User: What sits where in the starting design, a nanobody against a metal-binding protein from Alphaproteobacteria?

Target: MTTPSPDHQIIVCTLCKAADGLSRPGQDLAARLQAELDGKLGYEVHGVACMAGCEHPCTVAFRGPGKAQYLFGDIDPATNFADLLDFARMYHTLTDGWSKASQRPQGLWDKTLARIPAHL

Nanobody: QVQLQESGGGLVQAGGSLRLSCAASEHTDSSMVLGWFRQAPGKEREFVAAILVEDDLPYYADSVKGRFTISRDNAKRTQYLQMSSLKPEDTAVYYCAASVFAFGVRKAEYYDYWGQGTQVTVSS

This is the structural model for those sequences.
Amino acid sequence: MTTPSPDHQIIVCTLCKAADGLSRPGQDLAARLQAELDGKLGYEVHGVACMAGCEHPCTVAFRGPGKAQYLFGDIDPATNFADLLDFARMYHTLTDGWSKASQRPQGLWDKTLARIPAHL
Amino acid sequence: QVQLQESGGGLVQAGGSLRLSCAASEHTDSSMVLGWFRQAPGKEREFVAAILVEDDLPYYADSVKGRFTISRDNAKRTQYLQMSSLKPEDTAVYYCAASVFAFGVRKAEYYDYWGQGTQVTVSS
């Protein structure tokens, strides 16, 4: 079975420092997400320098065609990796991308910096 | 402007119950989290409980889990903290708070609006 052309994106900030104030885990997190999602669900994972969420590292954004967009903060690559994968799977199933906190993985319930409506 | 006013505090014997109320002076569509914090003399303010407004999803500090229940009544612009099995170490000034972001609910610095506080004293 072939996967569709990539039309979903996960965007990870690569410059935000972890809680230790020393490491920048975003590039590794992006690579891990891409490896797990490669060939699945039409996701491309991109690292970017900044999404203006540096007070809440790590930040991770999701977007897809005709779907609400999400920016998550305070993401811990060690404890939230599975949450991000679970969200990727459920987000793919959403027609308009809109979800309540309770529909998302519990580890992300209080980590939503933004939920932006789909194209107006 | 949103103003928060606590009520329902008082003196209660250990093992007893109290229900705290927090009324908002006006309804605001921007509040995403409603919370309770407490501060004992000589200690830092600590998280007690919070509720995510969208789905009424609760959070509790470990020290109160199973004993306290947070809830709200949107029509009355009021949130509640039901406290049961109270202990002397629950003695503190209790503050209600509200945040415009559903983010970091345990951290006091993320709350935008605060009440003046209500005293809860639990006698042994």
């Amino acid at each position: 079975m072939t996967t569709p052309s990539p039309d979903h994106q996960i965007i990870v900030c690569t410059l935000c420092k972890a809680a230790d104030g020393l490491s920048r885990p975003g590039q590794d997190l992006a690579a891990r997400l891409q490896a797990e999602l490669d060939g699945k669900l039409g996701y491309e994972v991109h690292g970017v320098a900044c999404m203006a969420g540096c007070e809440h590292p790590c930040t991770v954004a999701f977007r897809g065609p005709g779907k609400a967009q999400y920016l998550f903060g305070d993401i811990d690559p060690a404890t939230n990796f599975a949450d991000l994968l679970d969200f990727a799977r459920m987000y793919h199933t959403l027609t308009d991308g809109w979800s309540k906190a309770s529909q998302r993985p519990q580890g992300l319930w209080d980590k939503t910096l933004a939920r932006i409506p789909a194209h107006l | 402007q949103v103003q928060l006013q606590e009520s329902g505090g008082g003196l209660v014997q250990a093992g007893g119950s109290l229900r705290l109320s927090c009324a908002a002076s006006e309804h605001t569509d921007s509040s995403m989290v409603l919370g309770w914090f407490r501060q004992a003399p000589g200690k830092e303010r600590e998280f007690v409980a919070a509720i995510l407004v969208e789905d009424d999803l609760p959070y509790y500090a470990d020290s109160v889990k199973g004993r306290f229940t947070i809830s709200r009544d949107n029509a009355k612009r009021t949130q509640y903290l039901q406290m049961s099995s109270l202990k002397p170490e629950d003695t503190a000034v209790y503050y209600c708070a509200a945040s415009v972001f559903a983010f970091g609910v345990r951290k006091a610095e993320y709350y935008d609006y605060w009440g003046q506080g209500t005293q809860v004293t639990v006698s042994s």

Reply: The prediction cannot place it reliably on the target. All structures and binding effects here are computed, and none is an experimental measurement. Numbering runs sequentially along each chain, without an antibody scheme. Mutations are in the nanobody, and each mutant is compared with the parent sequence, the best design so far.

User: What does Y110F do in CDR3?

Reply: Y110 has no established partner, and removing its hydroxyl is predicted to be neutral. The pose stays uncertain.

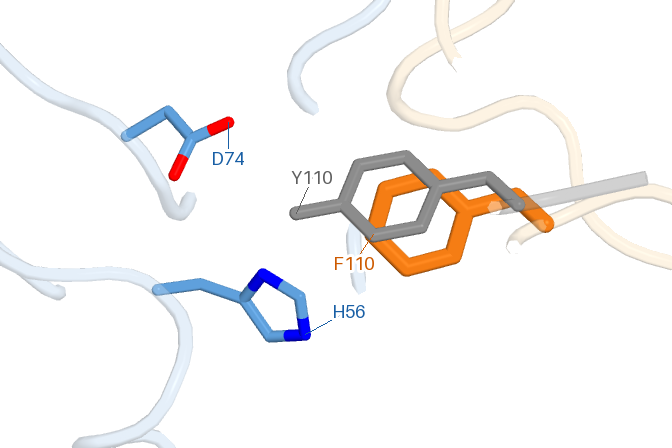
Y110F near target H56 and D74, with the old side chain gray, the new one orange and target residues blue. In every panel, a dashed line is a polar contact in that particular model; the description keeps to bonds found in a majority of the models.

User: And E54R+L57W in CDR2, together with A102L in CDR3?

Reply: None of the old residues has a dependable contact. The mutant comes out behind in the prediction, and with no settled pose, the charge reversal cannot be separated from the added bulk.

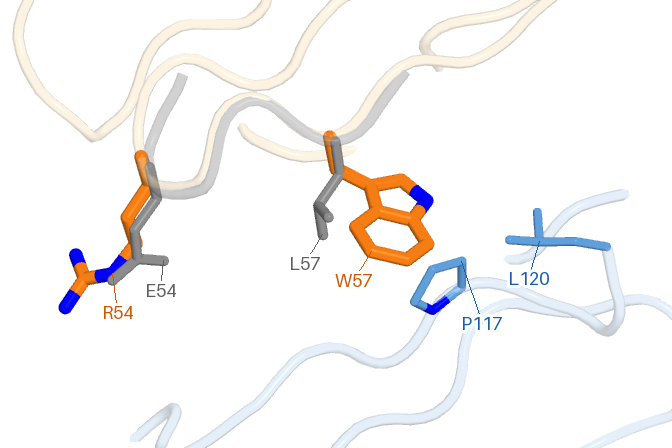
L57W and E54R near target P117 and L120, with the old binder laid onto the new pose.

User: How about R106K in CDR3?

Reply: R106 has no known partner. Predicted affinity is about the same. The lysine keeps the positive charge and makes no consistent target contact.

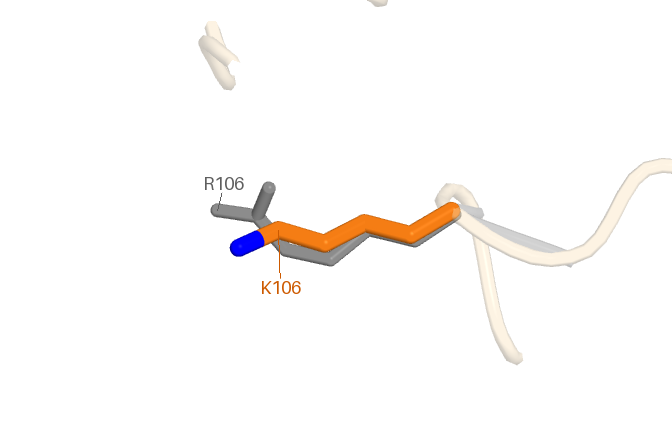
R106K, with no target residue close enough to draw.

User: What about F103P, in the same loop?

Reply: The contacts of F103 are uncertain at this stage. The mutation is predicted to be deleterious. Proline removes an aromatic ring and restricts the backbone, either of which could matter, but the pose remains unresolved.

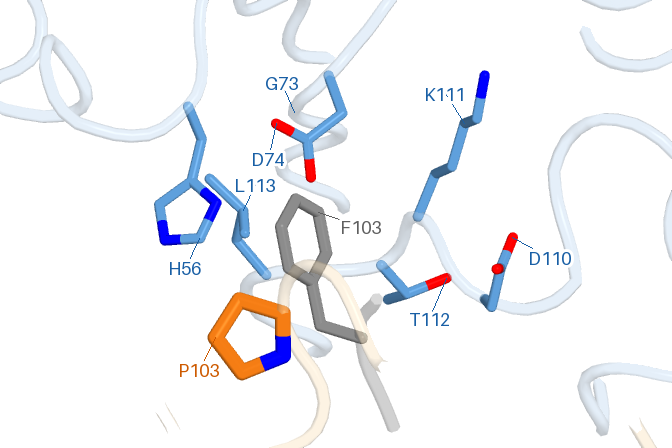
F103P beside target H56, G73, D74 and D110 to L113.

User: How does L57Y+A102F+Y110H fare?

Reply: These positions still lack defined partners. The mutant is inferior by the score, and no trustworthy pose shows why.

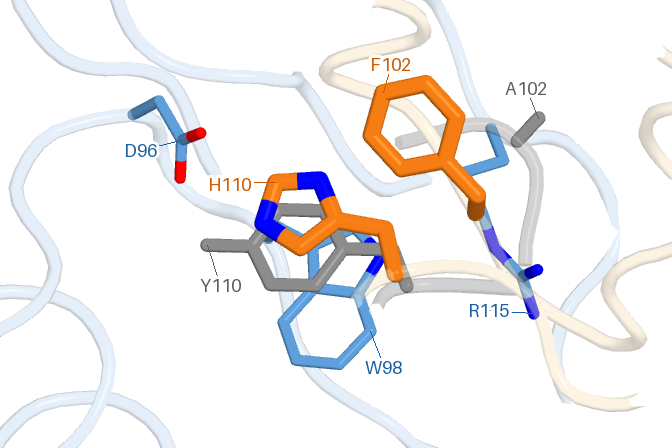
A102F and Y110H near target D96, W98 and R115, with the old binder laid onto the new pose.

User: And L57W+Y59N+F103Y?

Reply: The two CDR2 residues, like F103, have no reliable contacts yet. Predicted affinity is lower. Placement stays doubtful, and no single mutation can be blamed.

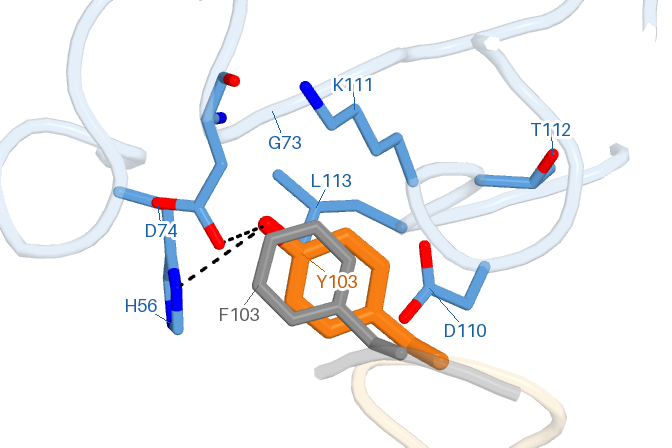
F103Y beside target H56, G73, D74 and D110 to L113.

User: What does L57Y do alone?

Reply: What L57 touches is still unclear, and the mutant falls behind in the prediction, again without a firm pose. Every mutant with an aromatic here has lost ground, suggesting that a large ring fits poorly.

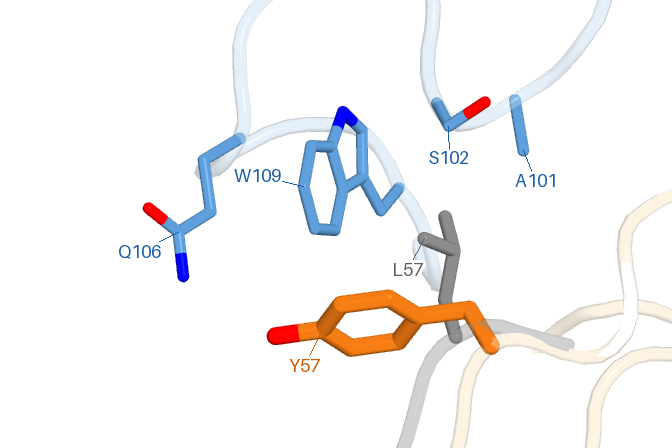
L57Y near target A101, S102, Q106 and W109.

User: What about M32Y in CDR1 with F101R+A102E in CDR3?

Reply: None of the three starts with a defined partner. The modelled interface improves, and this mutant becomes the parent sequence. E102 forms a salt bridge with target R104 and a backbone-to-backbone hydrogen bond with target T112. R101 only grazes target T112 and L113, while Y32 has no persistent contact. Charge pairing plausibly helps anchor the loop, though no mutant isolates A102E.

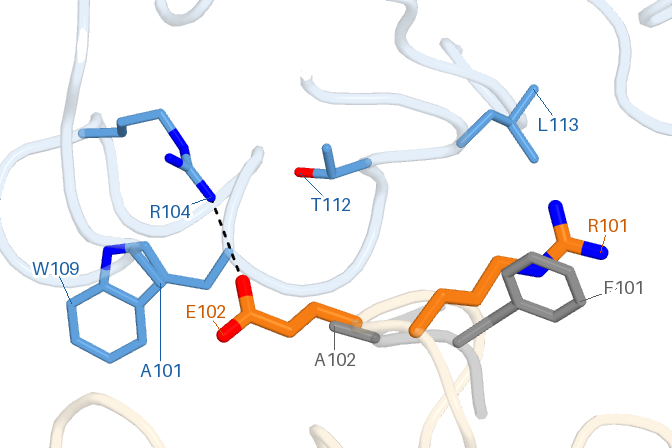
A102E and F101R near target A101, R104, W109, T112 and L113.

User: And L52N in CDR2?

Reply: L52 lightly brushes target A101 and W109. The mutation is predicted to be beneficial and is carried forward. N52 just reaches target A101, but other contacts shift. Nanobody Y59 now packs against target W109 and hydrogen-bonds to its backbone, giving up packing on target D110. Nanobody E102 trades its backbone bond to target T112 for packing, and D55 stops packing on target S102. The more polar asparagine may help indirectly, by letting Y59 settle.

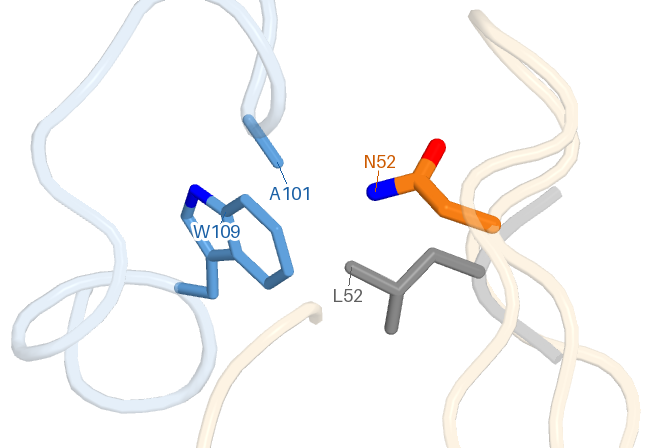
L52N near target A101 and W109.

User: How does Y59F+G104I+Y110Q compare?

Reply: Y59 holds target W109, G104 makes a backbone-to-backbone hydrogen bond with target D110, and Y110 packs on and hydrogen-bonds to target H56. The modelled interface deteriorates sharply, leaving no reliable pose. Phenylalanine lacks the tyrosine hydroxyl, and branched isoleucine may disallow the glycine's backbone shape, but the mutations' effects cannot be separated.

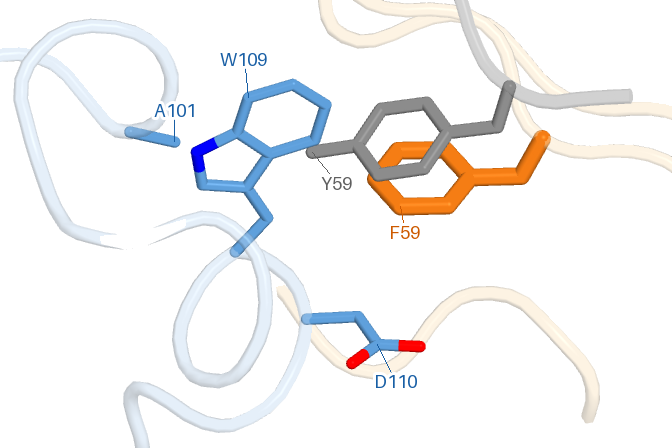
Y59F near target A101, W109 and D110.

User: What happens with V105P in CDR3?

Reply: V105 rests against target D110. The mutant comes out level in the prediction, so the parent sequence stays. Proline keeps that packing, suggesting that either compact nonpolar residue serves.

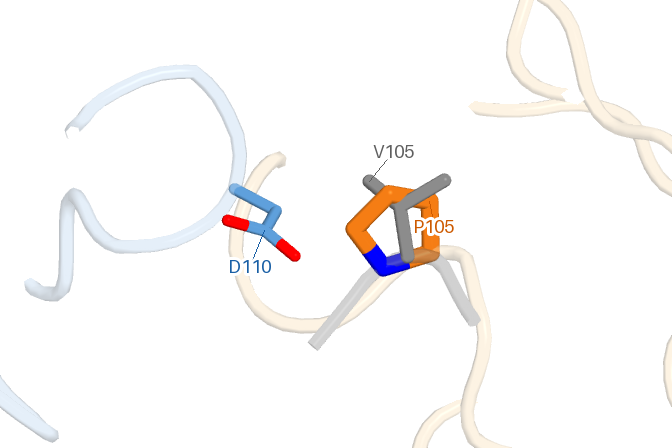
V105P beside target D110.

User: And Y59K?

Reply: This replaces the tyrosine that packs on target W109 and bonds to its backbone. Predicted affinity is lower. K59 packs on target W109 and D110 and forms a salt bridge with the latter, but the backbone bond disappears. Nanobody N52 gains packing on target A101 and W109. D55 gains packing on target S102 but loses target K100 and its bond to the target A101 backbone, and L57 leaves target S102. The new charge pair apparently cannot repay this disturbance of CDR2.

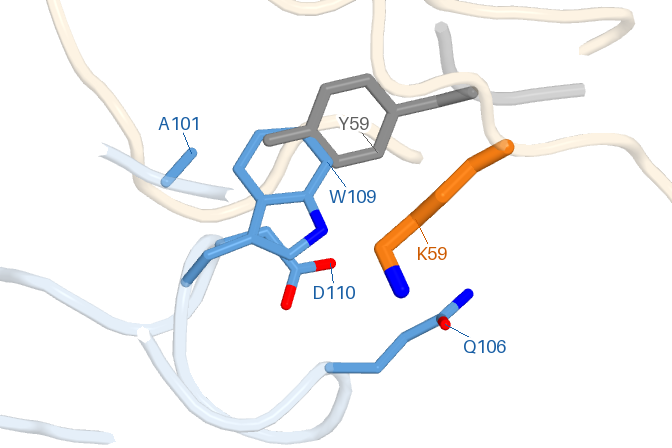
Y59K near target A101, Q106, W109 and D110.

User: What about Y110L?

Reply: Y110 packs against target H56 and hydrogen-bonds to it. The mutant is superior by the score and becomes the parent sequence. L110 has no lasting target contact, so the contacts do not explain the gain.

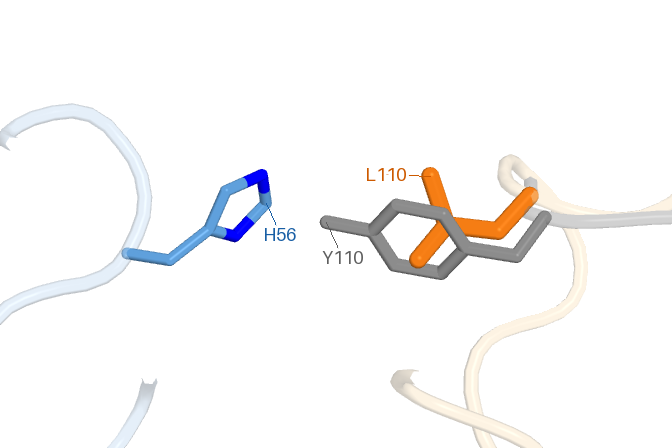
Y110L near target H56.

User: What does F103Q do?

Reply: F103 now nestles among target H56, G73, D74, K111, T112 and L113. Predicted affinity is far lower, and the pose becomes uncertain. A flexible, polar amide probably cannot replace the broad nonpolar face of the ring.

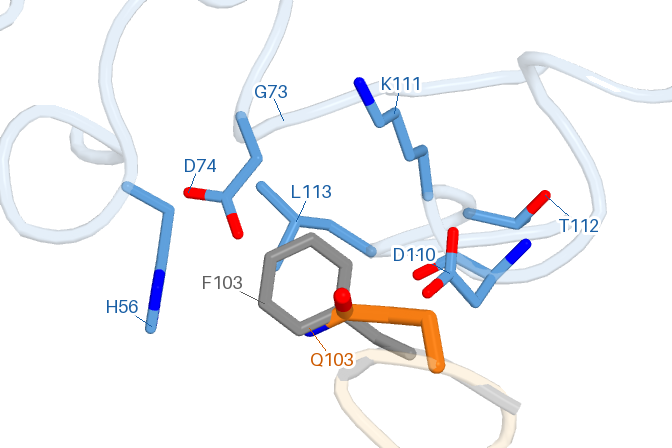
F103Q laid onto the earlier design's pose, beside target H56, G73, D74 and D110 to L113.

User: And Y32V in CDR1?

Reply: Y32 makes only glancing contact with target R115. The mutation is predicted to be neutral and is not kept. V32 has no stable contact, and nanobody E102 loses a salt bridge it has in the parent sequence with target R115. Neither contact appears essential.

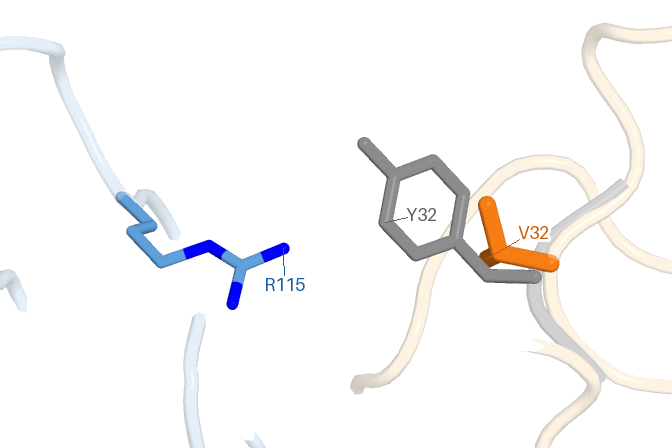
Y32V near target R115.

User: How about F103S?

Reply: This removes the ring lying between target H56, G73, D74 and K111 to L113. The mutant comes out far behind in the prediction, with no dependable pose. Small, polar serine would likely leave that space unfilled.

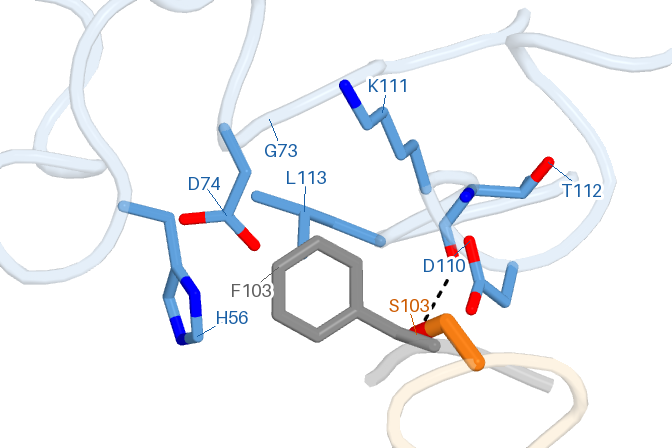
F103S beside target H56, G73, D74 and D110 to L113.

User: And E54D+Y59E+F103W?

Reply: E54 packs on target K100 and forms a salt bridge with target R115, Y59 holds target W109, and F103 fills its usual site. The combination is predicted to be strongly deleterious, and the pose is no longer clear. Aspartate has less reach, glutamate may repel target D110, and tryptophan may be too large, but none is tested alone.

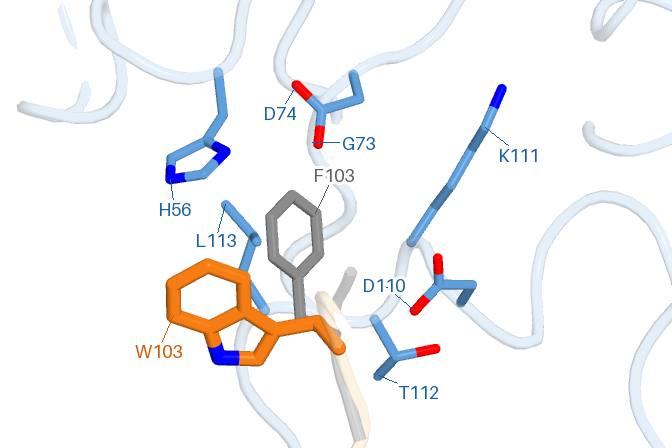
F103W beside target H56, G73, D74 and D110 to L113.

User: What about F103H?

Reply: The phenylalanine spans target H56, G73, D74 and K111 to L113. With histidine, the modelled interface deteriorates greatly. H103 packs only on target K111 and L113. Aromaticity alone seems insufficient, as this smaller, more polar ring covers only part of the site.

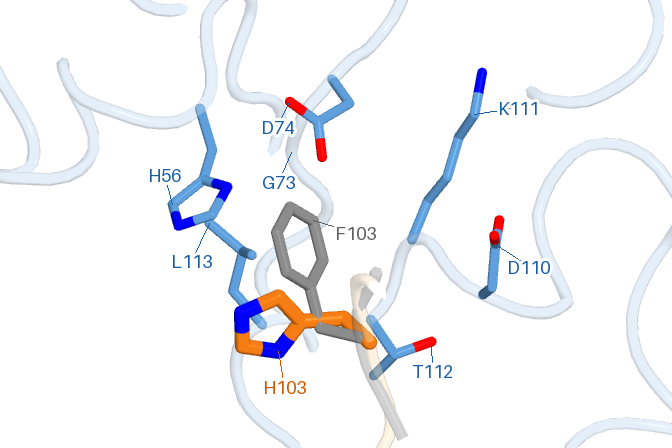
F103H beside target H56, G73, D74 and D110 to L113.

User: Which design is best overall?

Reply: The one carrying M32Y+L52N+F101R+A102E+Y110L. It comes out far ahead of the start in the prediction, though confidence in its interface is only moderate.

Final design: QVQLQESGGGLVQAGGSLRLSCAASEHTDSSYVLGWFRQAPGKEREFVAAINVEDDLPYYADSVKGRFTISRDNAKRTQYLQMSSLKPEDTAVYYCAASVREFGVRKAELYDYWGQGTQVTVSS

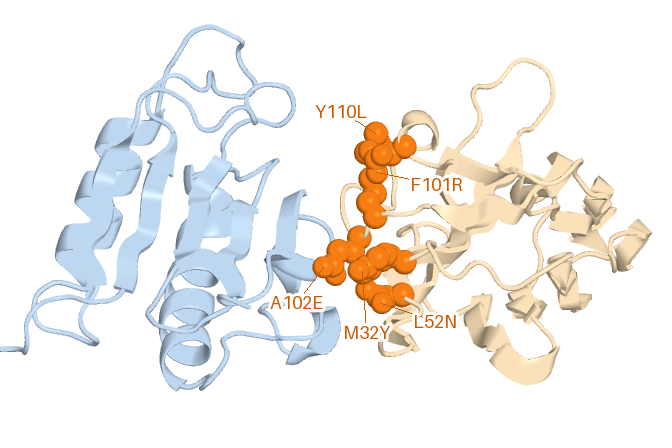
The final complex, with the target pale blue, the binder pale orange and side chains that differ from the start as orange spheres.

User: What does this target want from a binder?

Reply: The predictions favor an interface carried by CDR3 and CDR2. The clearest preference is phenylalanine at nanobody position 103, against target H56, G73, D74 and K111 to L113. Around it, E102 pairs with target R104 and R115, and K107 with target D74. G104 bonds to the backbone of target D110, and valine or proline at 105 packs on that same residue.

In CDR2, the predictions favor tyrosine at 59 for packing and hydrogen bonding with target W109, leucine at 57 against target A101, S102 and W109, and asparagine over leucine at 52. Acidic E54 pairs with target R115, while D55 hydrogen-bonds to target A101 and S102, and both pack on target K100. Away from these contacts, leucine is preferred to tyrosine at 110.

The predictions argue against proline or polar replacements at 103, aromatics at 57, and trading Y59 for lysine, even though that adds a salt bridge.